The target was a DUF7793 domain-containing protein from Saprospira, possibly a single domain of it, with the sequence: MQAKNYQKERIELASCTIYWSYNSAILEQVIHEHYTVQIEDAKEIDQTIARMAVARGQAVYHLADIRQIKGGTVEARRKFSADFPSCVRAVALLVSGAVSRLLGNFLIQLSHADIPIQLFVDREEAIDWLLEQKSKQQ

The starting design was an 88-residue minibinder: MLSEEEIEEKFEEFFKDFRKVFGGFDEEEDDIDEFAFILELYKEGRLDKLKELFKKHGLEEYFDIIKENYDAISFLVGFAKELKEKKK

Predicted complex (target, then binder):
Amino acid sequence: MQAKNYQKERIELASCTIYWSYNSAILEQVIHEHYTVQIEDAKEIDQTIARMAVARGQAVYHLADIRQIKGGTVEARRKFSADFPSCVRAVALLVSGAVSRLLGNFLIQLSHADIPIQLFVDREEAIDWLLEQKSKQQ
Amino acid sequence: MLSEEEIEEKFEEFFKDFRKVFGGFDEEEDDIDEFAFILELYKEGRLDKLKELFKKHGLEEYFDIIKENYDAISFLVGFAKELKEKKK
């Protein structure tokens, strides 16, 4: 693909901001501070990701920044886990160091997901991991 | 600072005591389900015995970490639990 200066597409939702980064290699999502994700937010997020993927004709390597999330309803969590949009091929979850130290012993079993999902504290490590997933799957 | 192995060993003993104090869990249940119950204790404000248990095992720092980061932890634990249920 010829040099794309594609740094500015940004979608603002009630629950989060979603944008392409890394020359469209990574789809970043930042959950708004203190936001509790509802089922309607989960539906909107999935639809938005799907539309952004279609617009670019490409798979999604998703960096979800949930460091400031207040939570999600049971229904929202069910929606997120039931079916990932088919365009989503890997998810990196960006969390605080304190949360990572705690959950590293208990939640490393994200292996129940249909696609690779992993926790990260460092944004650059998360991006590197996502690019590695992209390389392996192509 | 405790190593990751030392922390893991302490949590293994913590959960053995946790099952005795709170009951209702067998040893074969997924750690995610037991952690979800801990989060319900925070939500309900039933913290006295829980704090004592963390302190007994030298894990009081983690009692505070959960309290201070409840929202993010609750989301992640809930998400992981739903992924497990989907695979059934």
């Amino acid at each position: 693909m010829q040099a794309k200066n594609y740094q500015k597409e940004r979608i603002e939702l009630a629950s989060c901001t979603i944008y392409w980064s890394y020359n469209s290699a990574i789809l970043e999502q930042v959950i708004h501070e203190h936001y509790t994700v509802q089922i309607e937010d989960a539906k909107e997020i999935d639809q938005t990701i799907a539309r952004m993927a279609v617009a670019r004709g490409q798979a999604v390597y998703h960096l979800a920044d949930i460091r400031q999330i207040k939570g999600g309803t049971v229904e929202a969590r069910r929606k997120f886990s039931a079916d990932f949009p088919s365009c989503v091929r890997a998810v990196a979850l960006l969390v605080s160091g304190a949360v990572s130290r705690l959950l590293g012993n208990f939640l490393i079993q994200l292996s129940h997901a249909d696609i690779p999902i992993q926790l990260f504290v460092d944004r650059e490590e998360a991006i590197d991991w996502l690019l590695e997933q992209k390389s392996k799957q192509q | 600072m405790l190593s990751e192995e030392e922390i893991e060993e302490k949590f293994e003993e913590f959960f053995k005591d946790f099952r005795k104090v709170f009951g209702g869990f067998d040893e074969e249940e997924d750690d995610i389900d037991e952690f979800a119950f801990i989060l319900e204790l925070y939500k309900e404000g039933r913290l006295d015995k829980l704090k004592e248990l963390f302190k007994k095992h030298g894990l009081e720092e983690y009692f505070d970490i959960i309290k201070e980061n409840y929202d993010a932890i609750s989301f992640l634990v809930g998400f992981a639990k739903e992924l497990k249920e989907k695979k059934k």

The site centered on a largely hydrophobic target helix running from Val99 to Ser111, with loops around Ile66, Phe80 and His112 nearby. The binder's first, second and fourth helices lay against that helix, while its fifth reached across the loops. All structures and binding effects described here were model predictions, and experiments might show otherwise.

## Variant 1: positions 15 and 78

The binder edits Phe15Tyr and Gly78Ala were neither favored nor disfavored by the calculation. Tyr15 rested on target Phe106 as the phenylalanine had, and the added methyl of Ala78 firmed up a marginal contact with target Arg77. The starting design remained the parent sequence.

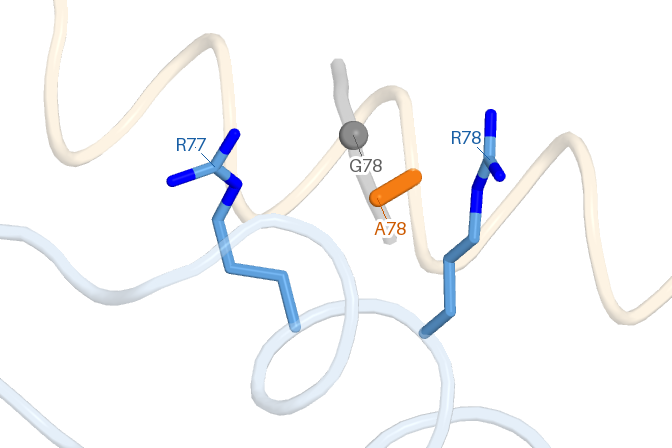
Gly78Ala is shown near target Arg77 and Arg78, with the old side chain gray, the new one orange and target residues blue. Dashes in these pictures mark polar contacts in a single prediction; the discussion ignores those that don't recur across predictions.

## Variant 2: positions 62 and 83

Tyr62Phe with Leu83Ile was favored by the calculation and became the parent sequence. Without its hydroxyl, the ring at 62 kept target Leu102 and added Arg101. Ile83 retained target Leu110 and Ala113, exchanging Ser81 and Phe84 for His112. A less polar ring may have suited the hydrophobic helix, although neither edit was tested alone.

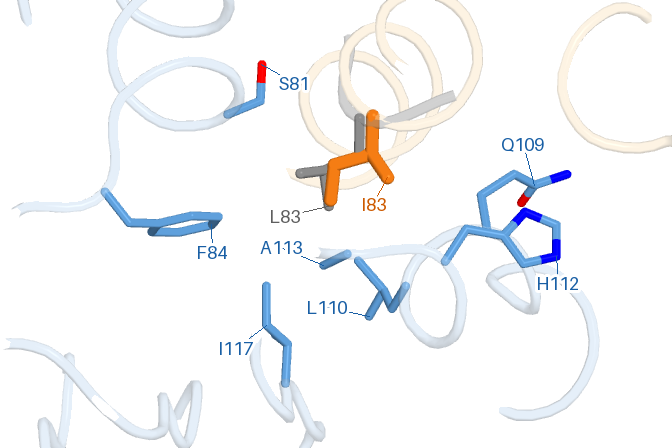
Leu83Ile is shown with target Ser81, Phe84, Leu110, His112 and Ala113.

## Variant 3: positions 75 and 86

Phe75Glu and Lys86Tyr together were strongly disfavored, leaving no reliable predicted complex. In the parent sequence, Phe75 had covered target Ile66, Ile69 and Arg77, and Lys86 had formed a salt bridge with target Asp114. Placing a carboxylate against isoleucines was probably costly, and tyrosine could not supply the lysine's charge.

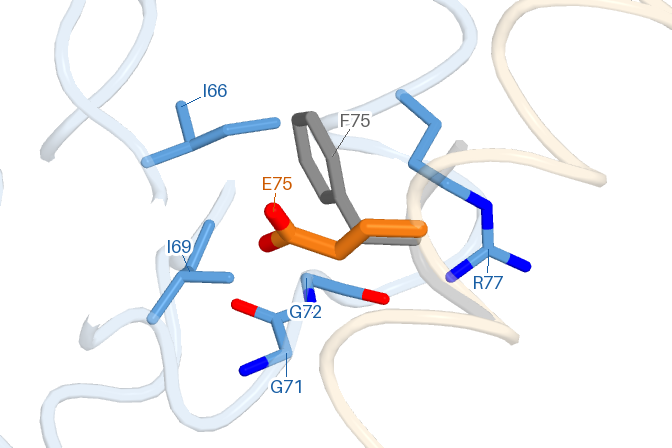
Phe75Glu, overlaid on the earlier pose, is shown with target Ile66, Ile69 and Arg77.

## Variant 4: positions 11 and 65

The calculation heavily disfavored Phe11Leu combined with Ile65Leu. Leu11 held target Phe106 but no longer reached Leu102, while Leu65 only grazed target Ala98, against which isoleucine had packed. Binder Glu61 also lost its salt bridge to target Arg101. Both edits preserved hydrophobicity, suggesting that shape mattered here.

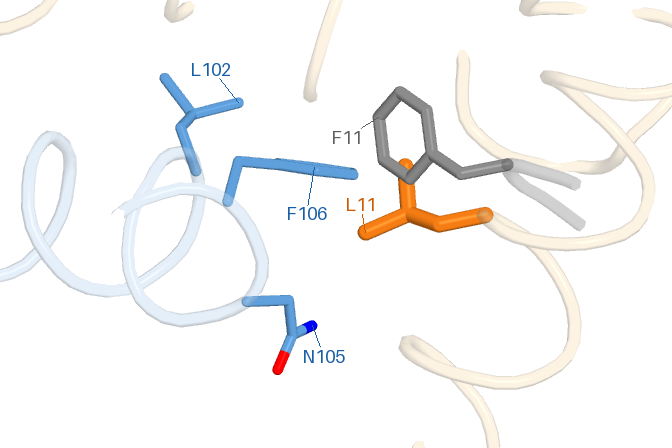
Phe11Leu is shown beside target Leu102, Asn105 and Phe106.

## Variant 5: positions 65 and 86

Ile65Tyr plus Lys86Asn made little difference to the calculation, and the parent sequence was kept. Tyr65 extended from target Ala98 to Val99 and Leu102 and hydrogen-bonded to Ser96. Asn86 gave up the salt bridge to target Asp114 but bonded to the Ser81 backbone. Gains and losses may have balanced.

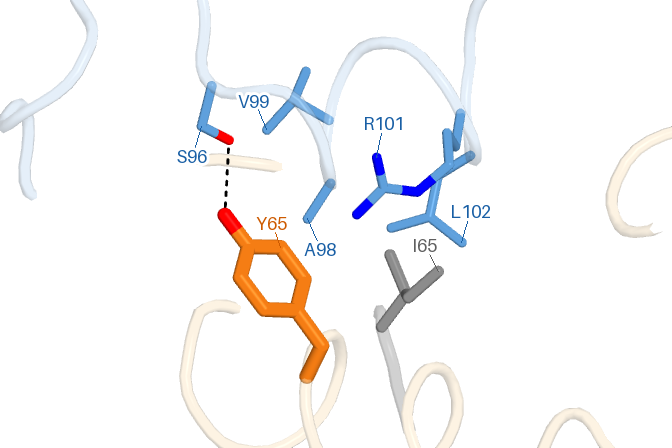
Ile65Tyr is shown with target Ser96, Ala98, Val99 and Leu102.

## Variant 6: positions 4, 82, 83 and 87

Glu4Asp, Glu82Arg, Ile83Gln and Lys87Arg were sharply disfavored as a set, and the binder could not be placed with confidence. Glu82 had paired with target Arg78, which an arginine would be expected to repel. Ile83 had lain against target Leu110, His112 and Ala113, where a polar amide probably fitted less well.

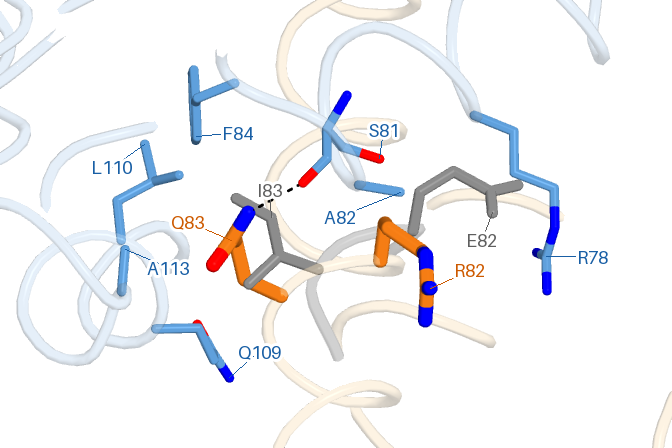
Ile83Gln and Glu82Arg are shown with target Arg78, Phe84, Leu110 and Ala113.

## Variant 7: positions 65, 73, 76 and 79

A variant carrying Ile65Leu, Ile73Thr, Leu76Ile and Phe79Arg was strongly disfavored and had no dependable binding pose. Ile73 and Leu76 had both contacted target Leu103, and Phe79 had sat among target Phe80, Phe84, Leu110 and Ile117. Burying a charge there was a plausible cause, though the other edits could have contributed.

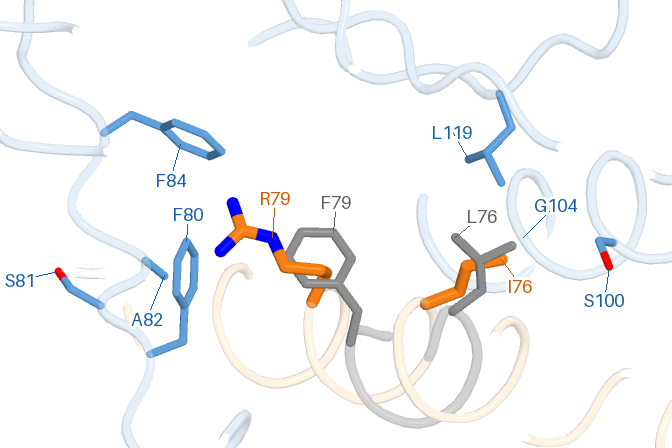
Leu76Ile and Phe79Arg are shown with target Phe80, Phe84 and Leu119.

## Variant 8: positions 11 and 61

Phe11Val and Glu61Lys left the design far less favored than the parent sequence. Neither new residue touched the target consistently. Valine was apparently too short to reach target Leu102 and Phe106, and lysine could not replace glutamate in the salt bridge with target Arg101.

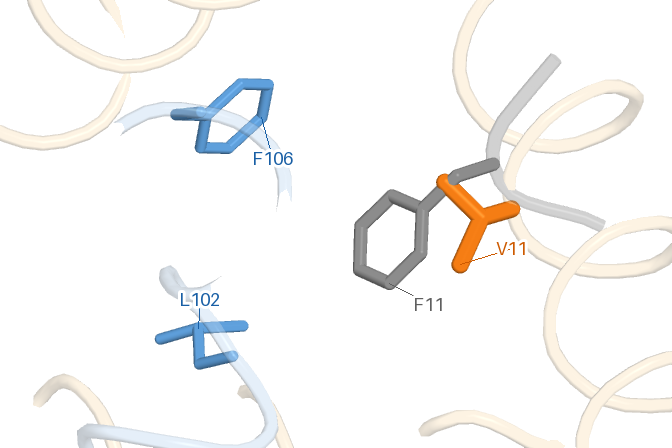
Phe11Val is shown opposite target Leu102 and Phe106.

## Variant 9: positions 4, 69, 80 and 82

Glu4Pro, Asn69Gln, Ala80Lys and Glu82Lys were heavily disfavored, with no credible complex predicted. Ala80 had sat just at the edge of target Leu107 and Leu110, perhaps leaving little room for lysine. Lys82 reversed the charge that had faced target Arg78, and proline may have disturbed the binder's first helix.

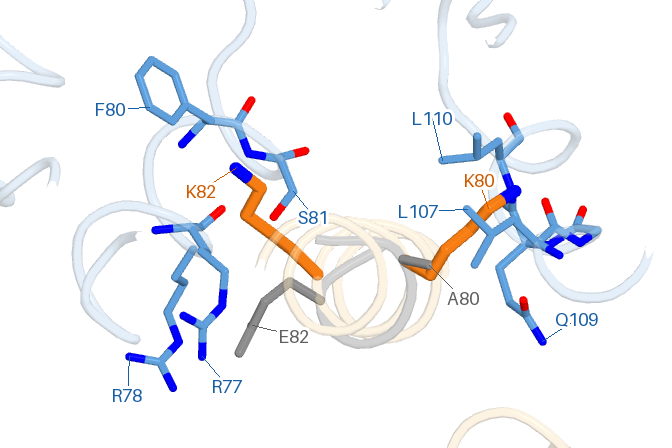
Ala80Lys and Glu82Lys, overlaid on the earlier pose, are shown with target Arg78, Leu107 and Leu110.

## Variant 10: positions 15, 61, 65 and 79

The combination of Phe15Gly, Glu61Ala, Ile65Ala and Phe79Met was disfavored by a wide margin. Gly15 lost target Phe106, Ala61 lost Arg101, and Ala65 scarcely reached Ala98. Met79 merely brushed target Ser81, abandoning the hydrophobic cluster that phenylalanine had occupied. The cumulative loss of packing probably explained the result.

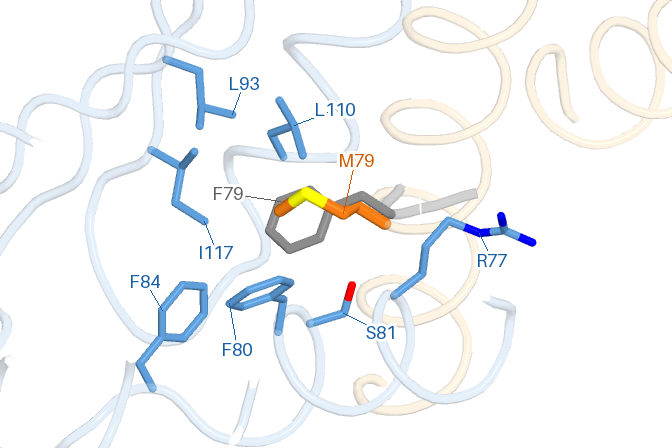
Phe79Met is shown with target Phe80, Ser81, Phe84, Leu110 and Ile117.

## Variant 11: positions 7 and 87

The calculation was indifferent to Ile7Thr with Lys87His, so the parent sequence stood. Thr7 lost only a faint contact with target Arg101. His87 traded the lysine's packing and backbone hydrogen bond at target His112 for a hydrogen bond to Asp114, apparently an even exchange.

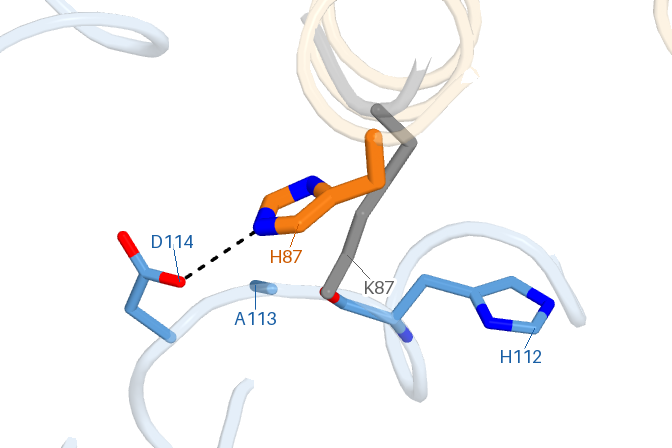
Lys87His is shown with target His112, Ala113 and Asp114.

## Variant 12: positions 8 and 71

Glu8Asp and Asp71Asn were about as favored as the parent sequence and were not retained. Asp8 turned a slight contact with target Asn105 into a hydrogen bond. Asn71 still leaned on target Lys70 without the salt bridge, which suggested that this charge pair was dispensable or compensated.

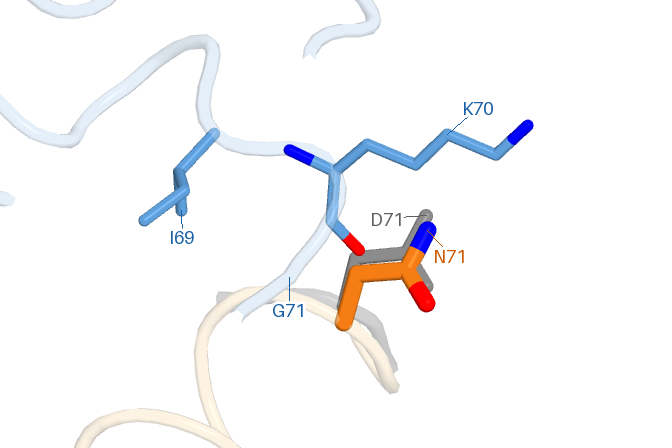
Asp71Asn is shown beside target Ile69, Lys70 and Gly71.

## Variant 13: positions 35 and 79

With Phe35Leu and Phe79Leu, the calculation showed no clear preference, and the parent sequence was unchanged. Leu35 kept only target Phe106, losing Leu102 and Leu103, while Leu79 kept Ser81 and Leu110 but lost Phe80, Phe84 and Ile117. New contacts from binder Ile32, Phe75 and Ile83 may have compensated for the smaller side chains.

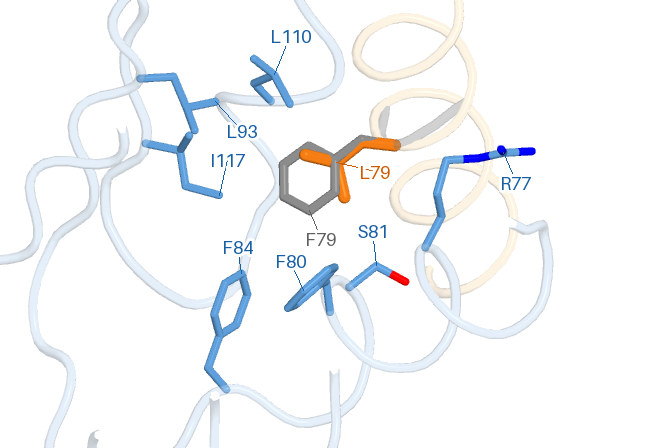
Phe79Leu is shown with target Phe80, Ser81, Phe84, Leu110 and Ile117.

## Variant 14: positions 71 and 76

Asp71Leu together with Leu76Val was disfavored by the calculation. Leu71 touched target Lys70 but could form no salt bridge, and Val76 kept target Leu103 while exchanging Ile66 for Leu119. Because Asn71 had been tolerated without that bridge, the shorter side chain at 76 or the loss of polarity at 71 seemed the likelier cause.

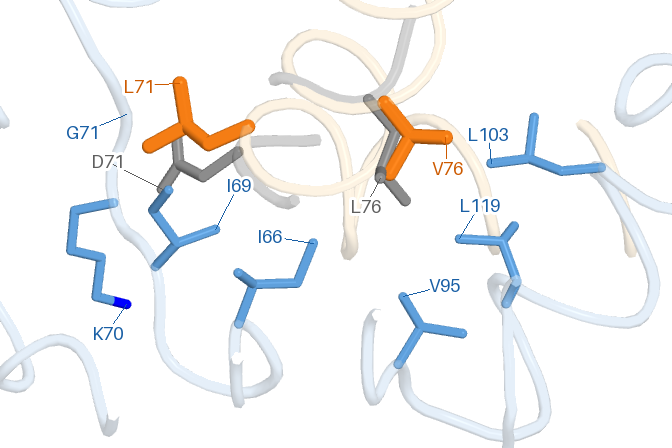
Leu76Val and Asp71Leu are shown with target Ile66, Lys70, Leu103 and Leu119.

## Variant 15: positions 65 and 69

The calculation favored Ile65Val with Asn69Asp, and this variant became the parent sequence. The binder shifted on the target: residue 65 moved from target Ala98 to Val99 and Ser100, and Asp69 hydrogen-bonded to Ser100 where asparagine had packed on Val99. Binder Phe11, Ile32 and Phe35 gained target Leu103, Leu110 and Leu107, respectively. This hydrophobic packing may have outweighed the lost polar links to target Arg101 and Gln109.

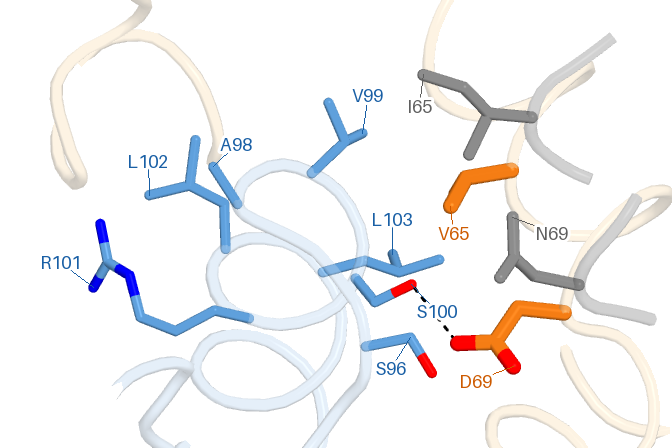
Ile65Val and Asn69Asp are shown with target Ala98, Val99 and Ser100.

## Variant 16: positions 8, 31, 72 and 82

Glu8Lys, Asp31Glu, Ala72Val and Glu82Asp were favored as a group, and all passed into the parent sequence. Val72 packed against target Ile66, which alanine had hardly reached. Asp82 hydrogen-bonded to the backbone of target Phe80 and Ala82, where glutamate had made little contact. Glu31 stayed on target Leu110 and Lys8 loosened from Phe106, so the edits at 72 and 82 offered the most plausible explanation.

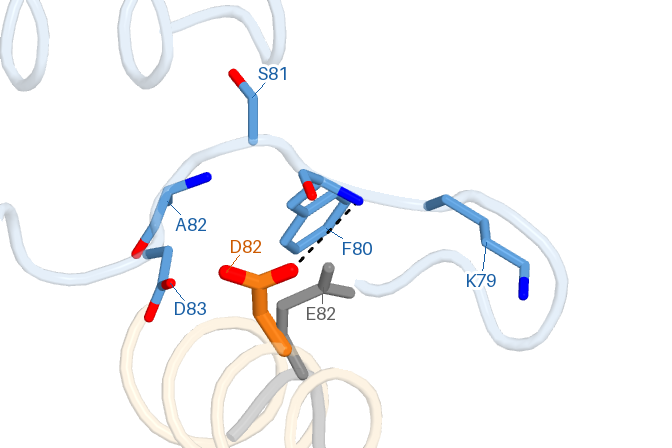
Glu82Asp is shown with target Phe80, Ser81 and Ala82.

## Variant 17: positions 7, 35, 72 and 82

Ile7Leu, Phe35Leu, Val72Ala and Asp82Glu were strongly disfavored by the calculation. The reversions at 72 and 82 undid the packing on target Ile66 and the backbone hydrogen bonds. Leu7 and Leu35 both lost target Phe106, and Leu35 also lost Leu103. Phe35Leu had been tolerated before the shift, so any cost from it probably depended on the pose or the accompanying edits.

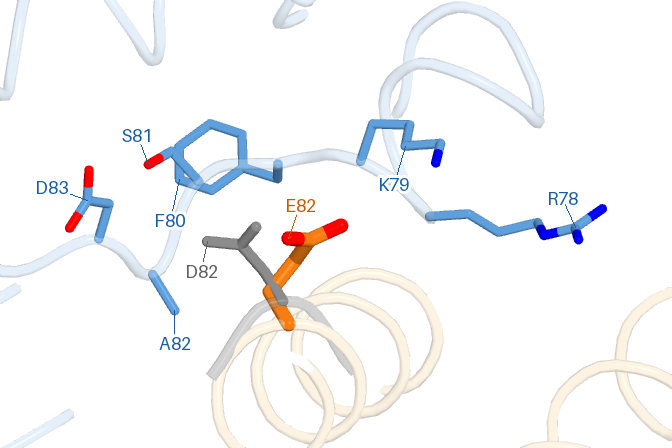
Asp82Glu is shown with target Arg78, Lys79, Phe80 and Ala82.

## Variant 18: positions 35, 40, 72 and 80

The calculation greatly disfavored Phe35Gln, Glu40Phe, Val72Tyr and Ala80Arg, finding no trustworthy pose. Glutamine replaced a ring that had spanned target Leu103, Phe106 and Leu107. Tyr72 and Arg80 may also have crowded the spaces beside target Ile66 and Leu107, respectively.

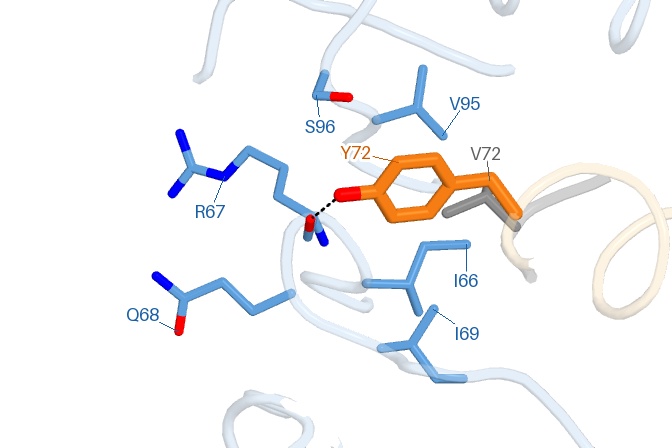
Val72Tyr is shown near target Ile66, Ile69 and Val95.

## Variant 19: positions 62 and 65

Phe62Tyr and Val65Ile, both returns to starting residues, were heavily disfavored. Tyr62 kept target Val99 and Leu103 but lost Leu102, Ile65 lost target Ser100, and binder Val72 left target Ile66. The shifted pose may have had little room for an extra hydroxyl and methyl, although these modest contact changes did not fully explain so large an effect.

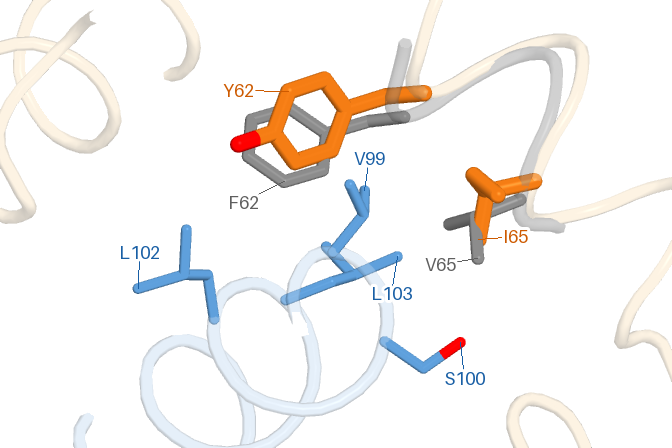
Phe62Tyr and Val65Ile are shown with target Val99, Ser100, Leu102 and Leu103.

## The final design and the target's preferences

Variant 16 was the best design overall, far more favored than the start and with a confidently predicted interface. It carried Glu8Lys, Asp31Glu, Tyr62Phe, Ile65Val, Asn69Asp, Ala72Val, Glu82Asp and Leu83Ile, giving the sequence: MLSEEEIKEKFEEFFKDFRKVFGGFDEEEDEIDEFAFILELYKEGRLDKLKELFKKHGLEEFFDVIKEDYDVISFLVGFAKDIKEKKK

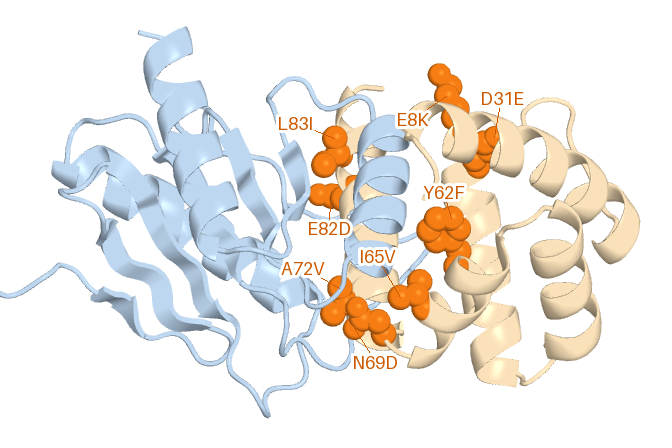
The final complex is shown with the target pale blue, the binder pale orange and side chains that differ from the start as orange spheres.

Since edits always came in groups, preferences at single positions remained inferences. The predictions favored hydrophobic coverage of the target helix from Val99 to Leu107, supplied by binder Phe11, Phe35, Phe62 and Ile73 and a compact Val65. They also favored nonpolar side chains along the binder's fifth helix: Val72, Phe75 and Leu76 against target Ile66, and Phe79 and Ile83 against target Phe84 and its neighbors. Leucine was tolerated at 35 and 79 in the earlier pose.

Short acidic side chains suited the margins, with binder Asp69 bonding to target Ser100 and Asp82 to the backbone of target Phe80 and Ala82. The charges at binder 71, 86 and 87 appeared more replaceable. The calculation disfavored variants that shrank Phe11, put polar or charged residues at 35, 73, 75, 79 or 83, replaced Ala80 with a long basic side chain, or placed a positive charge at 82.